The target is a phage virion morphogenesis family protein from Rosistilla, possibly one domain of it: MSKTKVNVTIDETGDVDRLLQTMPDVLQHKQLPKALRAGAKPIIREAKQRVSQPGYPGDKPGKEPLKNTIHAVIRKYEYTSIAVVGCTWPEGNHGWLVEFGHDIKRTTSGQIYGRVQPYPFMRPAIDATRSEVAGSVLLVLQMGVQEFNSQ
The binder is a 69-residue minibinder, and its starting sequence is: MERLRPLPYPGPSRVMLVLTPSEEGLRIIDDYERKAEEAARRIRDFREYRRELERLTREFFEELRRELR

A model of the two together, with the target as the first chain:
Amino acid sequence: MSKTKVNVTIDETGDVDRLLQTMPDVLQHKQLPKALRAGAKPIIREAKQRVSQPGYPGDKPGKEPLKNTIHAVIRKYEYTSIAVVGCTWPEGNHGWLVEFGHDIKRTTSGQIYGRVQPYPFMRPAIDATRSEVAGSVLLVLQMGVQEFNSQ
Amino acid sequence: MERLRPLPYPGPSRVMLVLTPSEEGLRIIDDYERKAEEAARRIRDFREYRRELERLTREFFEELRRELR
């Protein structure tokens, strides 16, 4: 079984790339985490919506609904920043089974006798929001530049 | 164009959204993406793929920490 491409281009106009190339290093370092936090919001909103639909098959009684487990964590490095977006451990650890589906196995033998179909929510959320993500990131970076220049 | 990217992160319901102005960062990110894509094509069992992605992600963060301070 082949897998789909694991990455999607978000900055299709190249506007984020061009702006970053011209920003002073100190300002980039300050604004990157803010920009990523802003860019993560549309993804979270859309992913939550997809696992909140009527008839959504993934949630189980007594367990935290997947929608409540979807967050972003920001990691900062000297010259880059990363947002990790998705279901948190342990509350949302079944999110991967929902996203990709899973085999139904006999307990004693491990023999596969059925399959639960995928219900993707994270990948489509990214696909549906890529323009808004790029726009939100660009806006936060631009605001930082404007504030810097008005001093 | 590669400076803002969604990359796979261990657990299929998670993604890394990465933003870097650094050319070294771009090279590290390109290398991670290539390795993750190769693993996704080669490894059919999802649990094995997740373990390999965890290993690749750990190496990725180590490289970022070493190269980008």
């Amino acid at each position: 079984m082949s897998k789909t491409k694991v990455n999607v281009t978000i900055d299709e106009t190249g506007d984020v790339d061009r702006l970053l190339q011209t920003m002073p290093d100190v300002l980039q370092h300050k604004q990157l985490p803010k920009a990523l936090r802003a860019g993560a919001k549309p993804i979270i909103r859309e992913a939550k919506q997809r696992v909140s639909q009527p008839g959504y098959p993934g949630d189980k009684p007594g367990k935290e609904p997947l929608k409540n487990t979807i967050h972003a964590v920001i990691r900062k490095y000297e010259y880059t920043s990363i947002a990790v977006v998705g279901c948190t451990w342990p509350e949302g650890n079944h999110g991967w089974l929902v996203e990709f589906g899973h085999d139904i196995k006999r307990t004693t033998s491990g023999q596969i006798y059925g399959r639960v179909q995928p219900y993707p929510f994270m990948r489509p959320a990214i696909d549906a929001t890529r323009s808004e993500v790029a726009g939100s990131v660009l806006l936060v970076l631009q605001m930082g530049v404007q504030e810097f220049n008005s001093q | 164009m590669e400076r803002l990217r969604p990359l796979p992160y261990p657990g299929p319901s998670r993604v890394m959204l990465v933003l870097t102005p650094s050319e070294e960062g771009l090279r590290i990110i390109d290398d991670y993406e290539r390795k993750a894509e190769e693993a996704a094509r080669r490894i059919r069992d999802f649990r094995e793929y997740r373990r390999e992605l965890e290993r690749l992600t750990r190496e990725f963060f180590e490289e970022l920490r070493r190269e980008l301070r």

Let's look at the site first. The target offers a strand, roughly T80 to C87, edged by greasy helix residues such as V16, L20, L36, I43, A134 and V137, with the aromatic pair W96 and F100 at one end. The binder lays its own strand, residues 14 to 20, alongside the target's. V15 and L17 form backbone hydrogen bonds with V85 and A83. L4 sits against A134 and V137, R3 forms a salt bridge with D17, and F46 on the second helix meets W96 and F100. Everything here, shapes and outcomes alike, is a computed prediction, and no binding has been measured.

Each variant is compared with the template, the best design so far, which at first is the starting design.

The first variant is E33Y, on helix 1. It is predicted to bind more weakly than the template. Neither the old glutamate nor the new tyrosine holds a steady contact with the target. Elsewhere, the binder's R3 loses its salt bridge with D17, while T20 gains a hydrogen bond to T80. The lost charge pairing may contribute, but the contacts don't settle it. The template is unchanged.

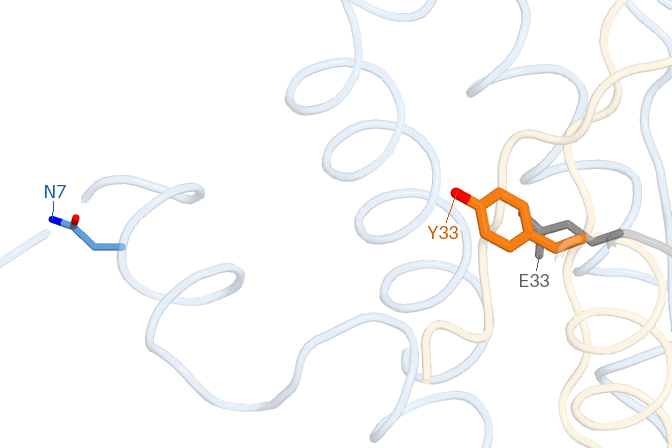
E33Y in close-up, with the old side chain gray, the new one orange and target residue N7 blue. The close-ups each come from a single predicted structure, whose polar contacts are dashed; the description keeps to bonds found in a majority of the models.

Next comes L17H, in the middle of the binder's strand. This variant is predicted to bind far more weakly. In the template, L17 rests against the target's I43 and A83 and shares a backbone hydrogen bond with A83. With histidine, the model finds no placement it can trust, so there are no new contacts to read. A likely reason is polarity: histidine is a poorer match than leucine for a greasy pocket. The template stays.

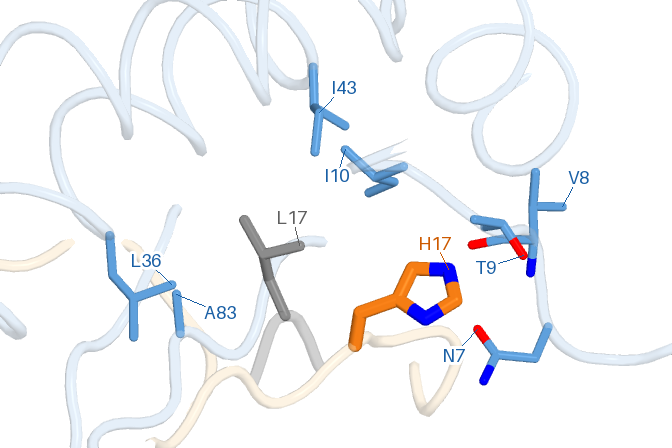
L17H laid onto the earlier design's pose, with target residues including I43, A83 and L36.

L4V is a smaller step, one greasy side chain for another on strand 1. Even so, the prediction is far weaker binding. L4 touches A134 and V137; V4 keeps V137, loses A134 and picks up V16. The binder's L19 also reaches V137, and T20 gains a hydrogen bond to T80. Valine is shorter than leucine, so it may fill this spot less well, though the contact list alone doesn't account for so large a drop. The template holds.

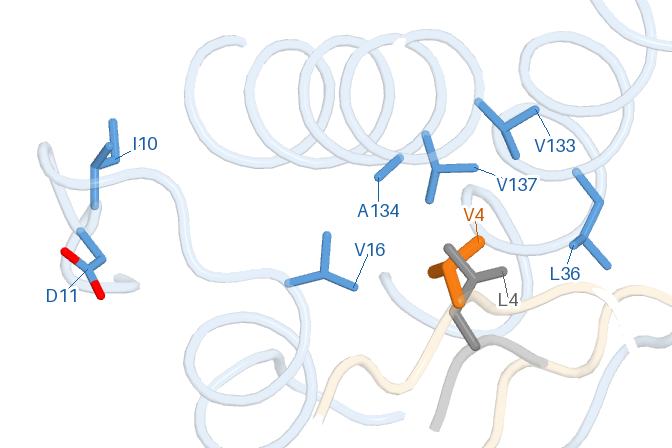
L4V in close-up, with target residues including V16, A134 and V137.

Back to position 17, now with lysine: L17K. Again the predicted binding is far weaker. The leucine's contacts with I43 and A83 are the ones at stake, and again the replacement leaves the model without a dependable pose. Lysine brings a positive charge to a mostly nonpolar surface, which probably costs more than its long chain can repay. The starting design is still the template.

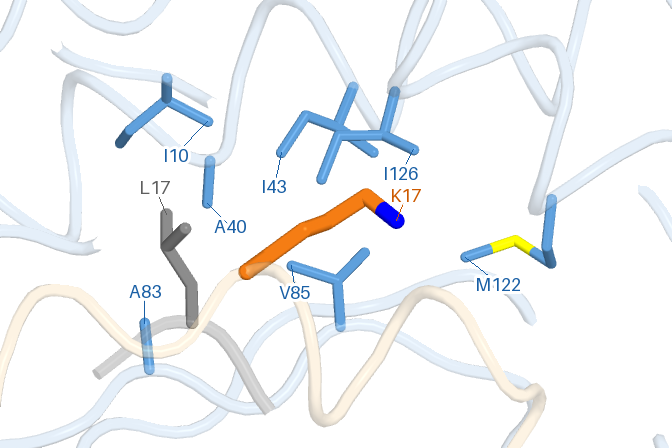
L17K in close-up, with target residues including I43, A83 and I126.

S13T changes a loop residue just before the binder's strand. The variant is predicted to bind more tightly than the template. S13 touches only F121. T13 keeps that contact, adds C87, G95 and W96, and forms a backbone hydrogen bond with C87. R3 trades its salt bridge with D17 for a hydrogen bond from its own backbone to D17, and also meets Q21. There are losses too: P6 leaves I126, and Y9 gives up its hydrogen bond to R75. Threonine's extra methyl group plausibly helps it cover more of the surface. S13T becomes the template, and everything that follows carries T13.

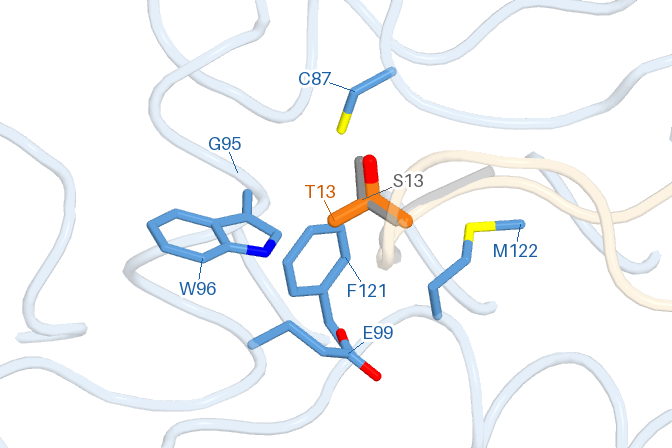
S13T in close-up, with target residues including C87, W96 and F121.

On this new template, the replacement R3K keeps a positive charge in the loop near D17. It is nonetheless predicted to bind far more weakly. R3 touches D17, L20 and Q21, and its backbone hydrogen bonds to D17. Once lysine is in place, the pose can't be assigned with confidence. Charge alone seems not to be enough here, and the contacts don't say what else is missing. T13 carries on without it.

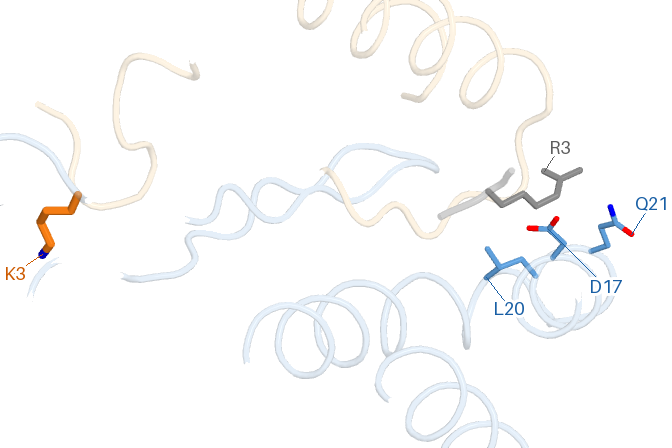
R3K laid onto the earlier design's pose, with target residues D17, L20 and Q21.

F46R moves us to helix 2, where F46 lies against W96. Predicted binding falls a long way. The phenylalanine gives the target's tryptophan an aromatic partner; the arginine has no reliable modelled position at all. The simplest inference is that losing a nonpolar ring beside W96 hurts, and that a charge doesn't make up for it. The template is as before.

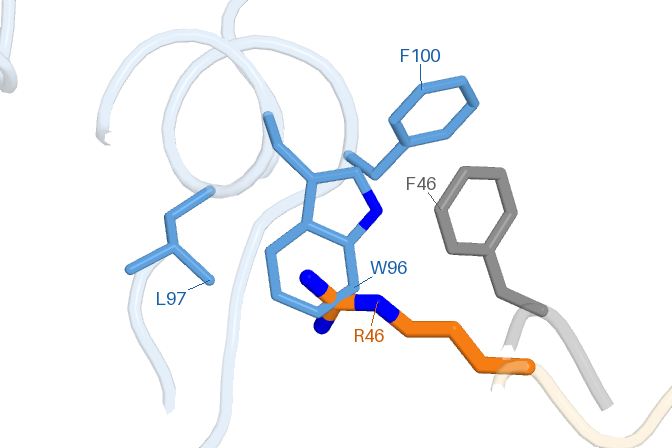
F46R laid onto the earlier design's pose, with target residues W96, L97 and F100.

R14F sits at the start of the binder's strand. This one is predicted to bind about as tightly as the template. R14 runs along V84, V85 and G86, whereas F14 leaves all three and meets C87. Next door, T13 loses both its backbone hydrogen bond and its side-chain contact with C87, and P12 lets go of F100. Phenylalanine's nonpolar ring may offset some of those losses, but the balance is hard to read from contacts. With no clear gain, the template stays.

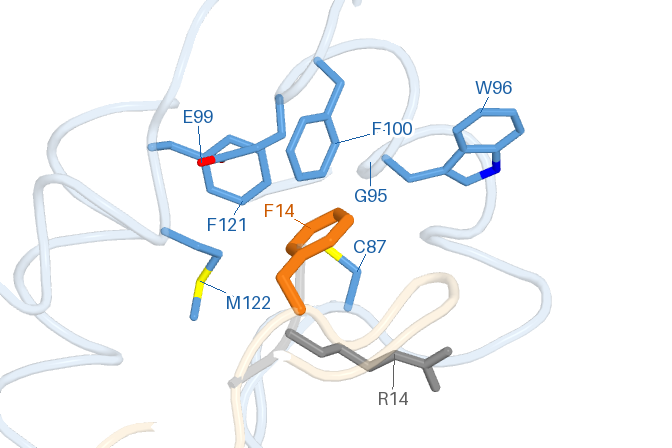
R14F in close-up, with target residues including C87, W96 and F121.

L68F lies near the end of helix 2. The variant is predicted to bind more weakly. L68 has no steady contact in the template, and F68 gains two, with Y79 and T80. The neighbors pay for it: E67 loses Y79 and its hydrogen bond to T80, and R65 loses Y77. T20 does gain a hydrogen bond to the backbone of Y79, and P21 meets L20. Perhaps the larger ring crowds out better contacts around it. It isn't carried forward.

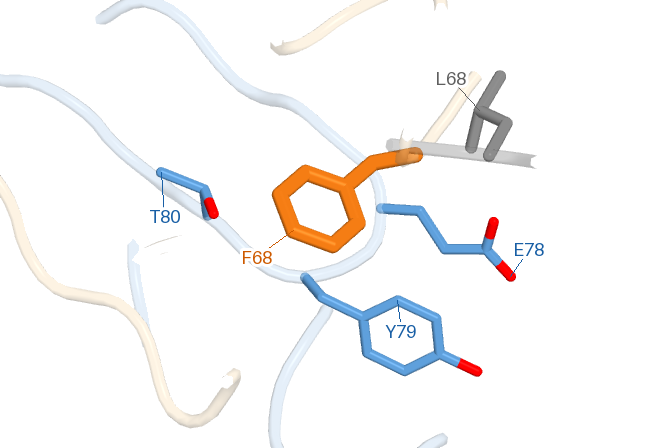
L68F in close-up, with target residues E78, Y79 and T80.

F60W, also on helix 2, swaps one aromatic residue for a larger one. Predicted binding is far weaker. Both side chains touch I82, so the direct contact survives. L4 now reaches I10, and P6 reaches V8 and I10, while R3 drops Q21 and F61 drops Y77. R65 also moves away from the like charge of R75, which ought to help if anything. Tryptophan's extra bulk may be hard to fit, but these contacts don't explain the size of the fall. The template keeps F60.

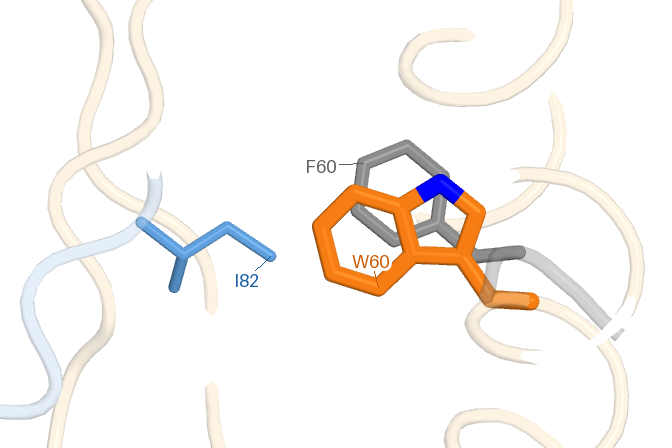
F60W in close-up, with target residue I82.

With R47M, a charged residue on helix 2 becomes a nonpolar one. The variant comes out level with the template in predicted binding. Neither R47 nor M47 has a steady contact with the target. R3 regains its salt bridge with D17 but loses the backbone hydrogen bond there; L4 swaps A134 for I10 and V16; P12 loses F100. A side chain without a firm partner can probably change at little cost. The template remains in place.

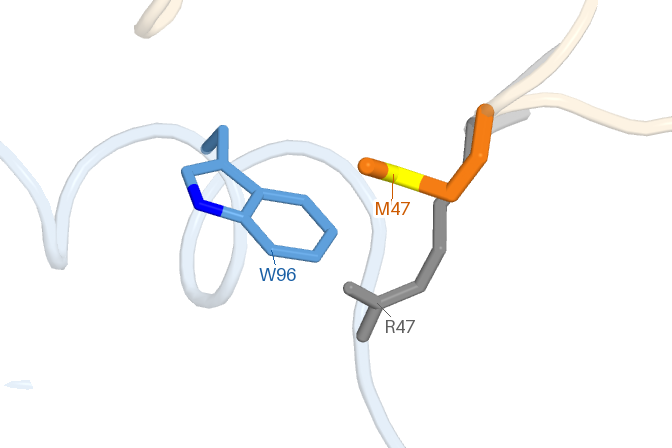
R47M in close-up, with target residue W96.

L4N returns to strand 1, where L4 covers A134 and V137. The prediction is much weaker binding. Asparagine is close to leucine in size but polar, and the model can't place this variant convincingly. A polar amide is a poor substitute for a greasy side chain against alanine and valine, which is the likeliest reason. The template still has L4.

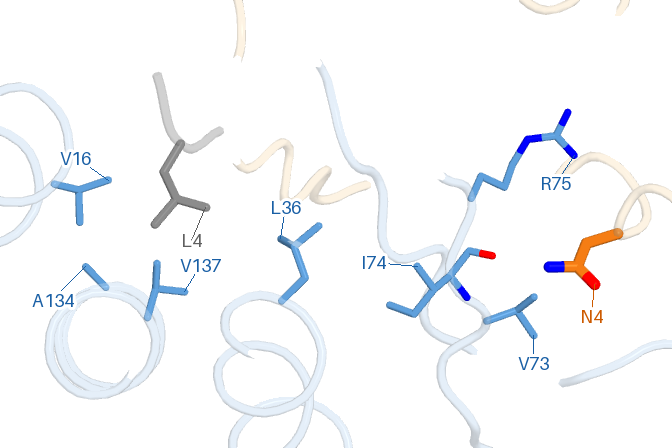
L4N laid onto the earlier design's pose, with target residues including V16, A134 and V137.

R3L takes the charge away from position 3. This variant, too, is predicted to bind far more weakly. R3's contacts with D17, L20 and Q21 disappear, along with its backbone hydrogen bond, and L3 touches V137 instead. P12 shifts from F100 to G92 and N93, and T13 loses C87 and G95 as contacts while gaining E99. Leucine can't pair with the negative charge of D17, which may be part of the cost. The template is kept.

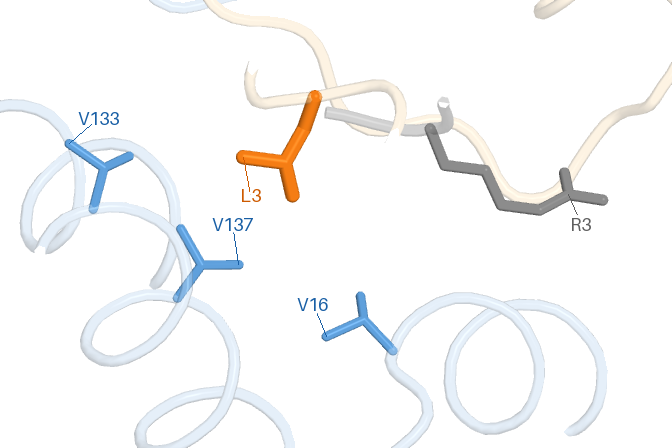
R3L, with the old binder laid onto the new pose and target residues V16, V133 and V137 drawn.

R3F puts an aromatic ring at the same place. Predicted binding again drops steeply. F3 still touches D17 and L20 but loses Q21 and the backbone hydrogen bond to D17. Elsewhere P6 regains I126, Y9 regains its hydrogen bond to R75, and T13 meets E99; P21 loses L32, and R65 moves off Y77 and away from R75. Like leucine, phenylalanine has no charge to offer D17. The template is untouched.

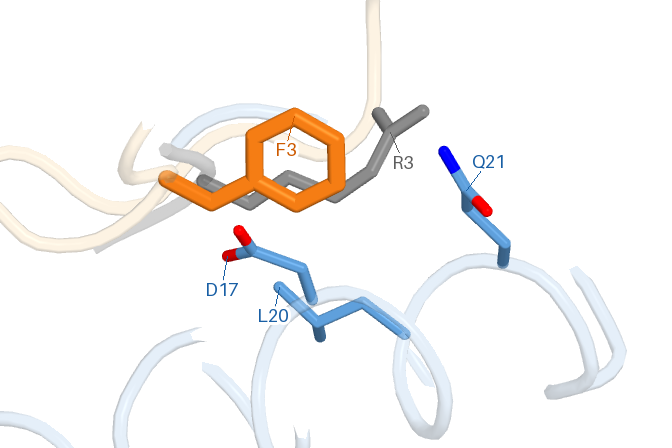
R3F in close-up, with target residues D17, L20 and Q21.

E67F is on helix 2, where E67 touches Y79 and hydrogen bonds to T80. The result is far weaker predicted binding. F67 holds no steady contact. T13 loses its backbone hydrogen bond with C87, P21 loses L32 and L64 loses T80, against small gains from T13 to E99 and M16 to V84. A phenylalanine side chain can't replace the glutamate's hydrogen bond, which fits the result. E67 stays in the template.

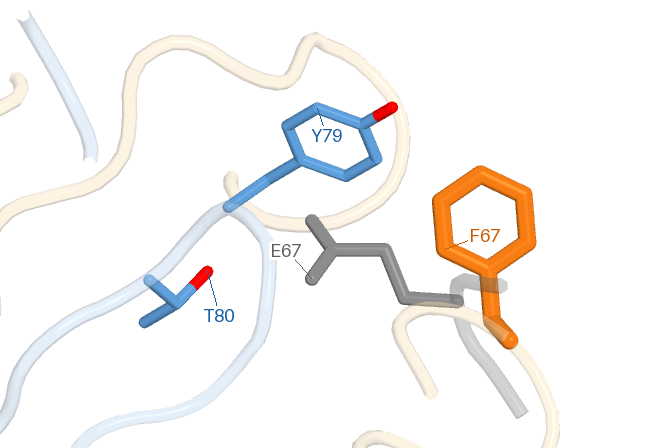
E67F in close-up, with target residues Y79 and T80.

E67H tries a polar ring at that position. It is also predicted to bind far more weakly. H67, like F67, has no steady contact, so Y79 and T80 both lose their partner. L64 leaves T80, and R65 leaves Y77 and the neighborhood of R75. Histidine can form hydrogen bonds, but it lacks glutamate's negative charge and shape, and here the model shows no bond to T80. The template doesn't change.

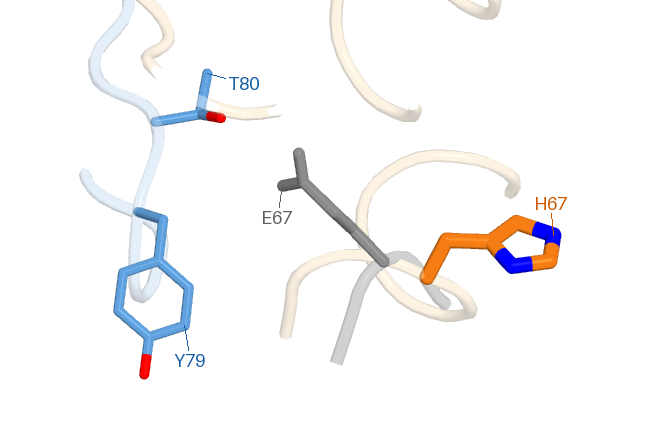
E67H in close-up, with target residues Y79 and T80.

P21S changes the loop residue just after the binder's strand. The variant is predicted to bind more tightly than the template. P21 rests on Q28, L32 and Y79. S21 touches L20, hydrogen bonds to Q28 and forms a backbone hydrogen bond with Y79. T20 gains a hydrogen bond to the backbone of Y79, L4 adds V16, and L64 exchanges T80 for I82; R3 loses Q21, and F61 loses Y77. Serine has a hydroxyl and a backbone N–H that proline lacks, so it has more ways to hydrogen bond. P21S joins S13T in the template.

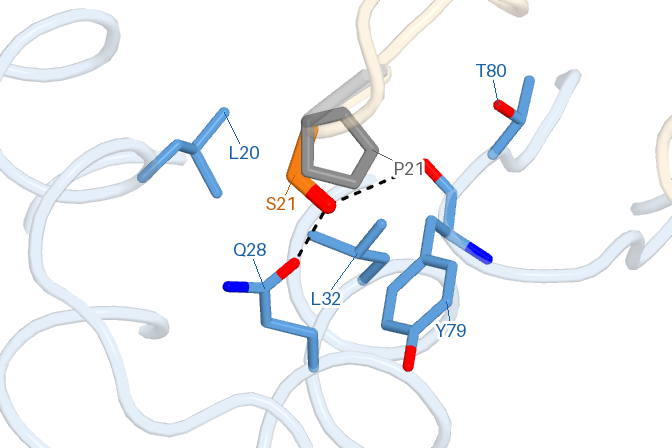
P21S in close-up, with target residues including L20, Q28 and Y79.

That is the last variant, and the best design overall is S13T/P21S: MERLRPLPYPGPTRVMLVLTSSEEGLRIIDDYERKAEEAARRIRDFREYRRELERLTREFFEELRRELR

It is predicted to bind far more tightly than the starting design. In its modelled interface, T13, V15, L17, L19 and S21 all form backbone hydrogen bonds with the target's strand, at C87, V85, A83, S81 and Y79.

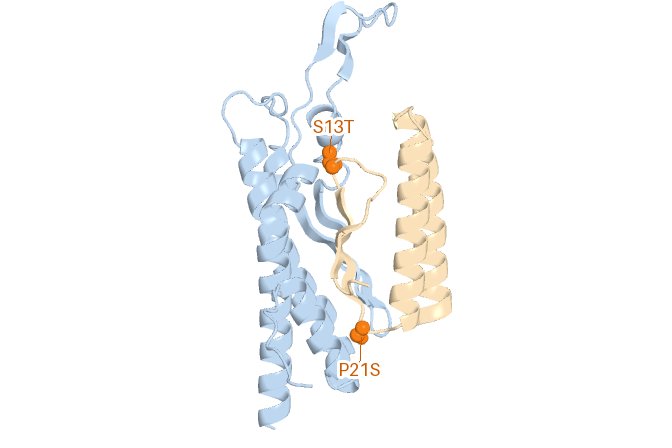
The whole final complex, target pale blue and binder pale orange, with the replaced side chains at positions 13 and 21 as orange spheres.

So what does this target want from a binder? The predictions favor a strand that pairs with T80 to C87 along its whole length, with ends that help. At position 13 threonine is favored over serine, and at position 21 serine over proline; in both cases a new backbone hydrogen bond appears.

Greasy contacts matter between those ends. Position 17 favors leucine, and histidine and lysine both fare badly. Position 4 also favors leucine: asparagine is polar, valine is short, and both are predicted to cost a lot. Position 3 favors arginine specifically, since lysine, leucine and phenylalanine all do much worse. The last two lack the charge, but lysine's result shows that charge isn't the whole story.

On helix 2, keep phenylalanine at 46, facing the aromatic W96 and F100, and avoid arginine there. Keep phenylalanine at 60, near I82, where tryptophan looks too costly, for reasons the contacts leave open. Glutamate suits 67, near Y79 and T80, better than phenylalanine or histidine, and leucine suits 68 better than phenylalanine.

Some places are more forgiving. R14F and R47M make little predicted difference, so those positions may have room for other needs. Position 33 shows that distance from the target isn't a guarantee: tyrosine there is predicted to weaken binding without touching the target steadily. In short, the predictions favor keeping the greasy core, R3 and E67 as they are, and looking for gains where the strand's ends can add hydrogen bonds.